Biochemist: The target is a Ruminococcus protein listed as Immunoglobulin, possibly a single domain of it: MSDKLIRAERETIIIYNELDDAYIIDSSVQKHIRRFDKLGYECTDTQLYDDGTVCSKSYRVPVRAISFRNPEKRKVTEEQRQAARERFAKMRAEK

The starting antibody Fv, numbered sequentially along each chain, is: VH: EVQLVESGGGLIQPGGSLRLSCAASGLILIFYNMHWVRQAPGKGLEWVSVLRLSGRTNYADSVKGRFTISRNNSKNTLYLQMNSLRAEDTAIYYCARQKDYPLASWGQGTLVTVSS VL: DIQMTQSPSSVSASVGDRVTITCRASQGISISLAWYQQKPGKAPQLLIYAASNLQSGVPPRFSGSGSGTDFTLTITSLQPEDFASYYCQQHRYNSPSTFGGGTKVEIK

Structural biologist: All structures and effects of edits here are predicted by computer rather than measured.

Biochemist: What does heavy-chain I30S+G55E+D100Y with light-chain R92G do?

Structural biologist: The starting design has no reliable pose, so its contacts are unknown. The combination is expected to help greatly and becomes the parent sequence. Heavy-chain Tyr100 hydrogen-bonds to target Asp20 and lies against Ile24 and Arg60, while light-chain Gly92 pairs backbone to backbone with target Thr46. The other two make no lasting contact, though no edit can be credited alone.

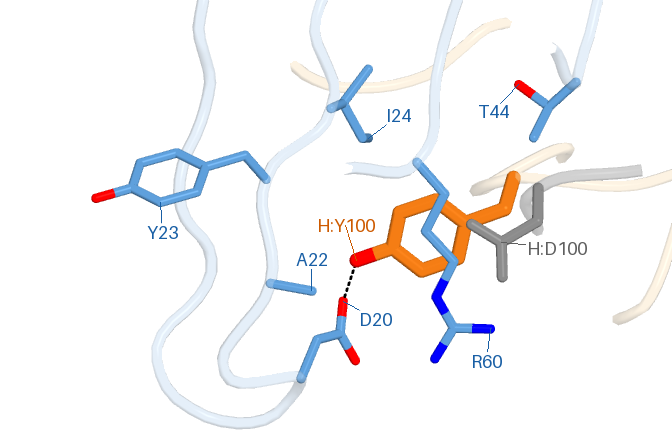
Heavy-chain D100Y near target Asp20, Ile24 and Arg60, with the old side chain gray, the new orange and target residues blue. Here and below, any dashes link polar atoms that lie close in one sampled model; the discussion ignores those that don't recur across predictions.

Biochemist: And heavy-chain Y32N+N58D+Q98V+Y100K?

Structural biologist: Besides the Tyr100 contacts, heavy-chain Tyr32 touches target Asn17 and Ile24, Asn58 grazes target Gln47, and Gln98 hydrogen-bonds to target Asp45. This variant is expected to hurt badly. No dependable pose remains, possibly because aromatic packing and hydrogen bonds go together.

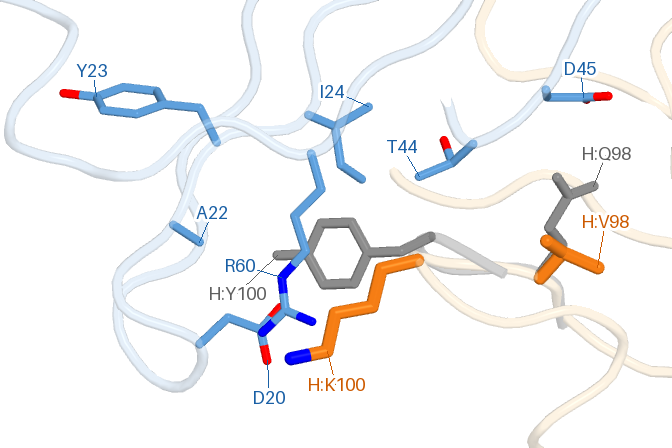
Heavy-chain Q98V+Y100K overlaid on the parent pose, near target Ile24, Asp45 and Arg60.

Biochemist: What about heavy-chain R56K?

Structural biologist: Arg56 hydrogen-bonds to target Gln47 and Ser56 and rests against Met1. Lysine is expected to hurt greatly, leaving the pose uncertain. Positive charge seems insufficient without arginine's reach and multiple hydrogen-bond donors.

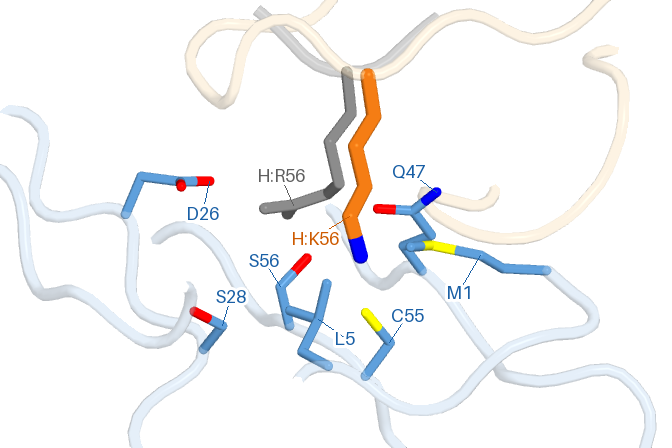
Heavy-chain R56K overlaid on the parent pose, near target Met1, Gln47 and Ser56.

Biochemist: How does light-chain S95Y fare?

Structural biologist: Ser95 has no consistent target contact. The edit is expected to help substantially, giving a new parent sequence. Tyr95 hydrogen-bonds to target Asp45 and packs against it and Gln47, probably spanning a gap serine cannot. Light-chain Tyr93 now meets target Leu48, and heavy-chain Tyr100 trades its bond with target Asp20 for one with the Ala22 backbone.

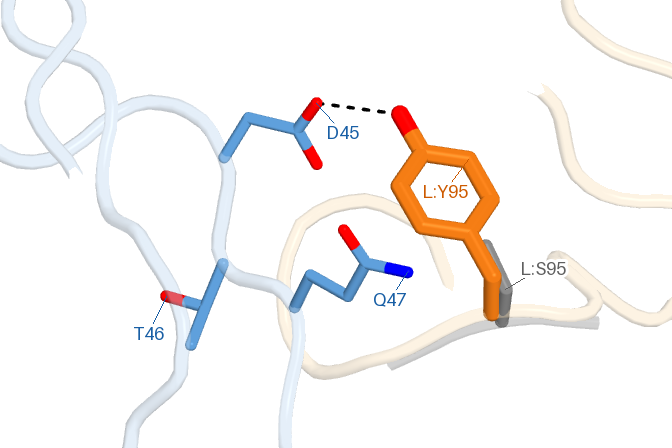
Light-chain S95Y beside target Asp45, Thr46 and Gln47.

Biochemist: What happens with heavy-chain Y100L?

Structural biologist: Tyr100 sits against target Ala22, Ile24 and Arg60, bonding to Ala22 and, through its own backbone, Thr44. Leucine is expected to hurt severely. It keeps only the Arg60 contact, suggesting that a hydrophobic side chain cannot simply replace the broad ring and hydroxyl.

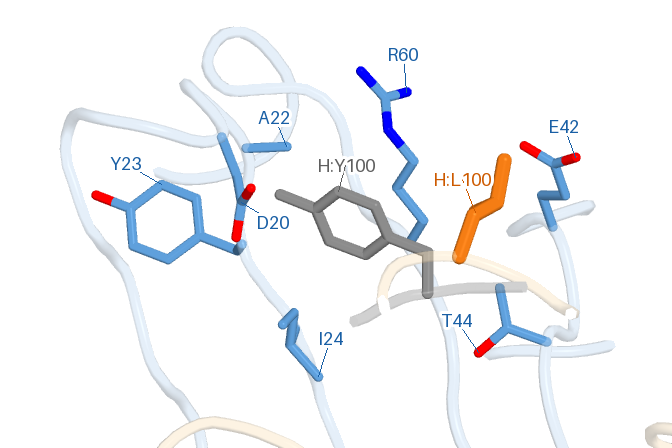
Heavy-chain Y100L near target Ala22, Ile24 and Arg60.

Biochemist: And heavy-chain Y32S+Y100K with light-chain G92T+Y95P?

Structural biologist: Heavy-chain Tyr32 now bonds to target Asp20 and shares target Ile24 with Tyr100, while the light-chain pair holds target Asp45 through Gln47. These edits are expected to hurt greatly. No reliable pose emerges, plausibly because three tyrosines vanish while threonine and proline constrain the light-chain loop.

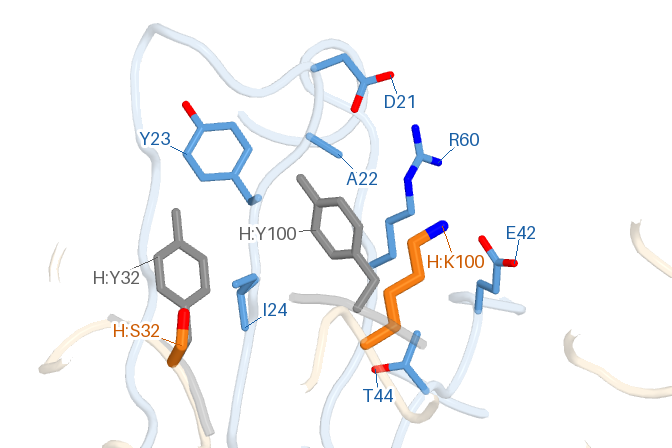
Heavy-chain Y32S+Y100K overlaid on the parent pose, near target Ala22, Ile24 and Arg60.

Biochemist: What does light-chain Y95F do?

Structural biologist: Tyr95 bonds to target Asp45 and leans on Gln47. Removing its hydroxyl is expected to hurt a great deal. Phenylalanine still touches Asp45 but cannot make the bond, and light-chain Tyr93 and Asn94 lose interactions with target Leu48. The hydroxyl may therefore position the whole loop.

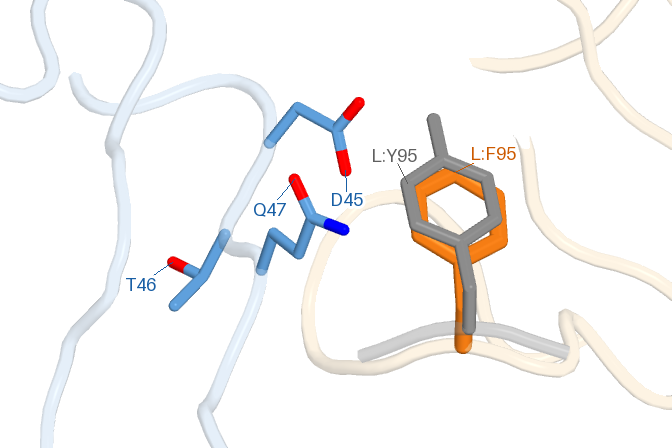
Light-chain Y95F beside target Asp45, Thr46 and Gln47.

Biochemist: And light-chain Y93L?

Structural biologist: Tyr93 rests on target Leu48. This edit is expected to hurt markedly. Leucine only brushes target Thr46 and Leu48, and light-chain Tyr95 slips off target Gln47, so the larger ring probably helps seat this loop.

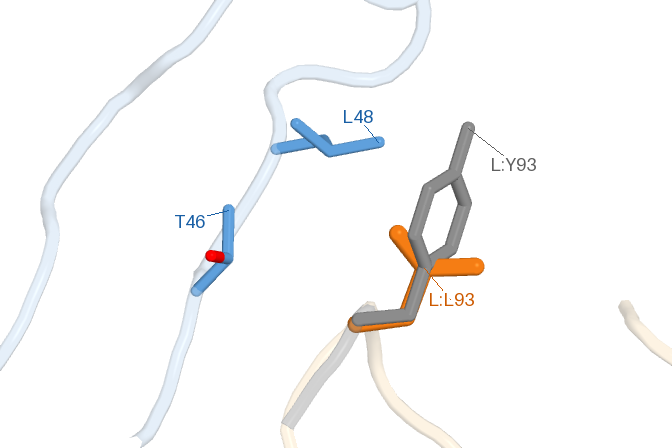
Light-chain Y93L near target Thr46 and Leu48.

Biochemist: What about heavy-chain S54D?

Structural biologist: Ser54, in CDR-H2, skims target Glu11, Ile13 and Asp26. Aspartate is expected to hurt badly, and the pose becomes uncertain. Repulsion from the two acidic neighbours is the likely cause, so even a marginal contact can restrict charge.

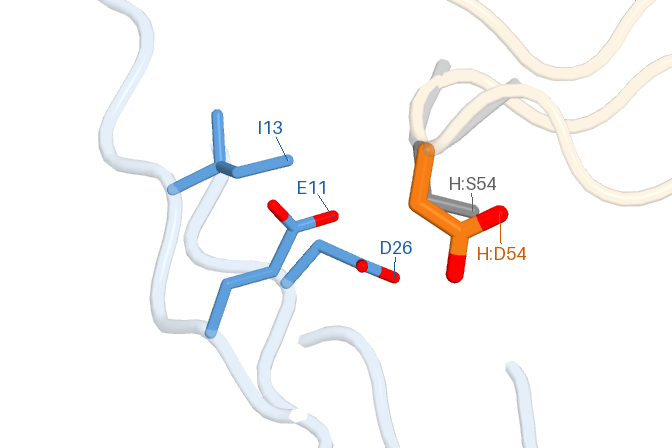
Heavy-chain S54D overlaid on the parent pose, near target Glu11, Ile13 and Asp26.

Biochemist: How about heavy-chain R56M+Y101N with light-chain Y93V+N94S?

Structural biologist: Heavy-chain Arg56 contacts target Leu5 and Ser56, and Tyr101 contacts target Glu42 and Thr44. Both light-chain residues touch target Leu48. The set is expected to hurt greatly and yields no trustworthy pose. That fits the single edits at heavy-chain 56 and light-chain 93, although the blame cannot be apportioned.

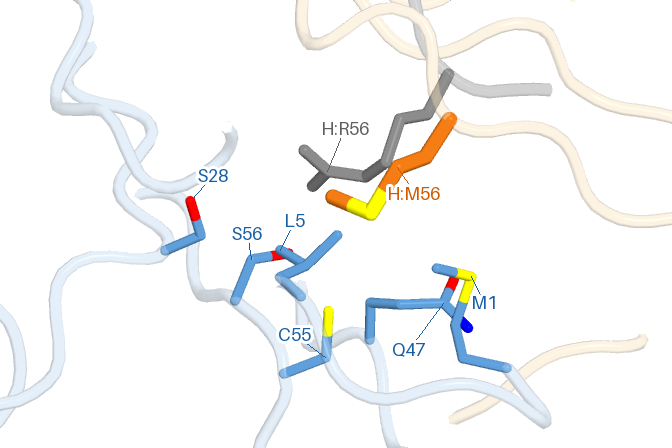
Heavy-chain R56M near target Leu5, Gln47 and Ser56.

Biochemist: And heavy-chain K99R?

Structural biologist: Lys99 forms a salt bridge with target Asp20. Arginine is expected to hurt. The bridge survives, but heavy-chain Tyr100 switches its hydrogen bond from target Ala22 to Asp20. That shift may matter, though the contacts offer no clear explanation.

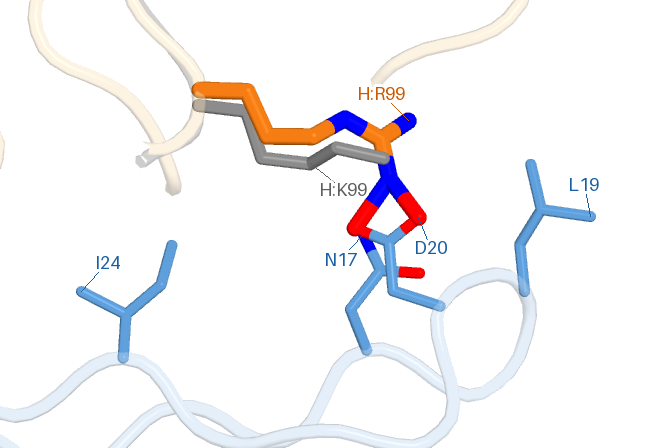
Heavy-chain K99R near target Asn17, Asp20 and Ile24.

Biochemist: What comes of light-chain Y95V?

Structural biologist: Tyr95 engages target Asp45 and Gln47, and replacing it is expected to hurt. Valine merely grazes Gln47, again suggesting a need for a long side chain bearing a hydroxyl. The contacts do not explain why it costs less than phenylalanine.

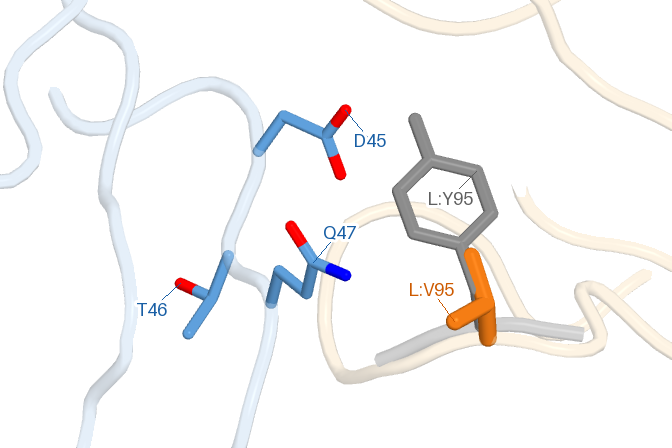
Light-chain Y95V beside target Asp45, Thr46 and Gln47.

Biochemist: And heavy-chain F31L+L53R with light-chain Y93L+N94G?

Structural biologist: Heavy-chain Phe31 and Leu53 cover target Ile15, with Leu53 also touching target Ile13 and Asp26. The light-chain pair meets target Leu48. Together the edits are expected to hurt severely, with no settled pose. Arginine may suit the isoleucine patch poorly, but light-chain Y93L is already costly alone.

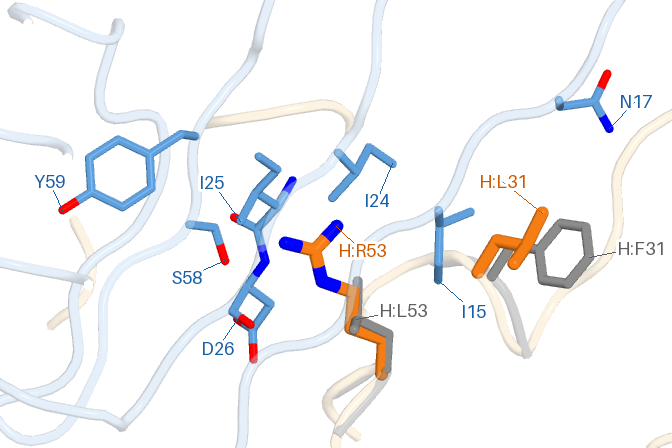
Heavy-chain F31L+L53R overlaid on the parent pose, near target Ile15 and Asp26.

Biochemist: What about light-chain H91A?

Structural biologist: His91 makes no lasting target contact. Alanine is expected to help, and this variant becomes the parent sequence. It makes no lasting contact either, so the gain is unexplained, though a smaller side chain might let CDR-L3 settle better.

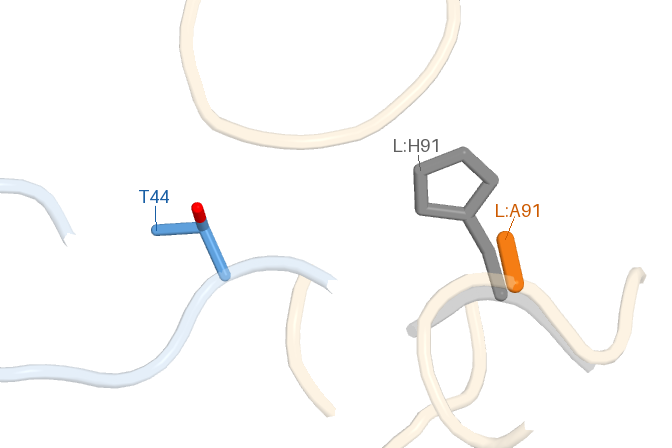
Light-chain H91A near target Thr44.

Biochemist: How does heavy-chain Y100D with light-chain A91H+G92R+Y95S fare?

Structural biologist: Heavy-chain Tyr100 now also bonds to target Asp21. Light-chain Gly92 and Tyr95 hold target Asp45 through Gln47, while Ala91 stays clear. Restoring these starting residues is expected to hurt greatly. Heavy-chain Asp100 gains a salt bridge with target Arg60, but that apparently cannot repay the lost aromatic packing and backbone pairing with target Thr46.

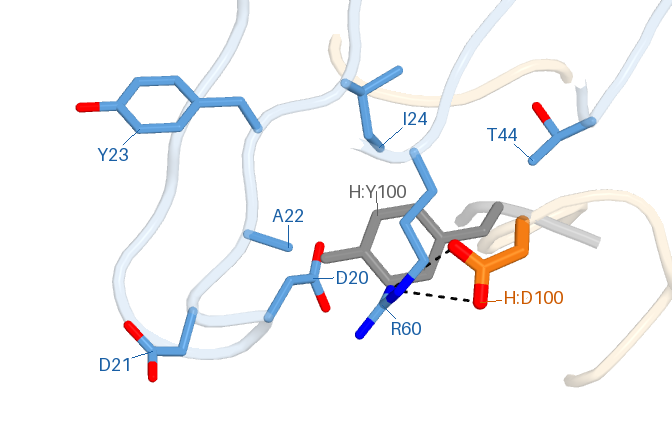
Heavy-chain Y100D near target Asp21, Ile24 and Arg60.

Biochemist: And heavy-chain Y100L in this parent sequence?

Structural biologist: Tyr100 contacts target Asp21, Ala22, Ile24, Thr44 and Arg60. Once again, leucine is expected to hurt badly. It touches only Arg60, while heavy-chain Tyr32 loses target Ile24 and Tyr101 loses target Glu42, suggesting that Tyr100 also steadies its neighbours.

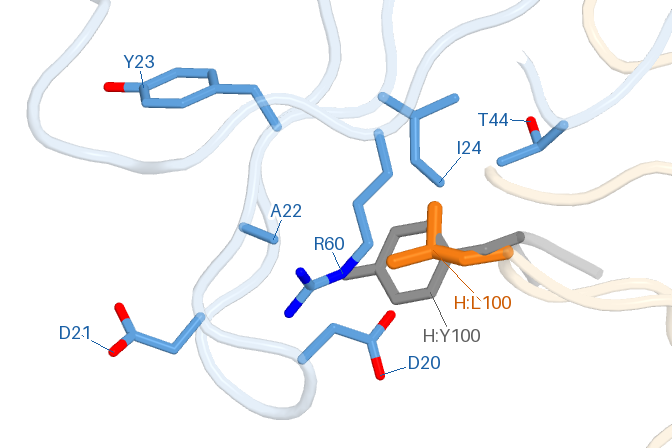
Heavy-chain Y100L near target Asp21, Ala22, Ile24 and Arg60.

Biochemist: Which design is best overall?

Structural biologist: The one carrying heavy-chain I30S+G55E+D100Y and light-chain H91A+R92G+S95Y, which is predicted to be far better than the start: VH: EVQLVESGGGLIQPGGSLRLSCAASGLILSFYNMHWVRQAPGKGLEWVSVLRLSERTNYADSVKGRFTISRNNSKNTLYLQMNSLRAEDTAIYYCARQKYYPLASWGQGTLVTVSS VL: DIQMTQSPSSVSASVGDRVTITCRASQGISISLAWYQQKPGKAPQLLIYAASNLQSGVPPRFSGSGSGTDFTLTITSLQPEDFASYYCQQAGYNYPSTFGGGTKVEIK

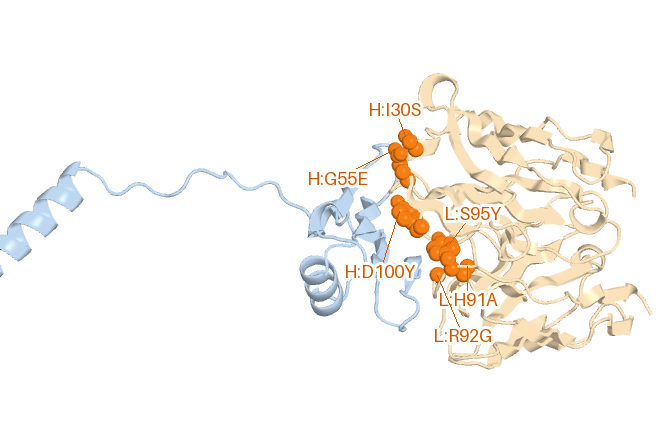
The final complex, with the target pale blue, the binder pale orange and side chains that differ from the start as orange spheres.

Biochemist: What does this target want from a binder?

Structural biologist: The predictions favor tyrosines that both pack and hydrogen-bond: heavy-chain Tyr100 against target Ala22, Ile24 and Arg60, and light-chain Tyr95 against target Asp45 and Gln47. In the light chain, they also favor a small alanine at 91 and a ring at 93 over target Leu48. Gly92 and Asn94 bond to the target backbone, though neither is tested alone.

In the heavy chain, they prefer arginine at 56 near target Ser56 and lysine at 99 opposite target Asp20. Hydrophobic Phe31 and Leu53 cover the target's isoleucine patch, and Tyr32 and Tyr101 add packing and hydrogen bonds, with support only from contacts and combined edits.

The predictions argue against aliphatic replacements for the key tyrosines, removing the hydroxyl at light-chain 95, negative charge at heavy-chain 54, and treating lysine and arginine as interchangeable.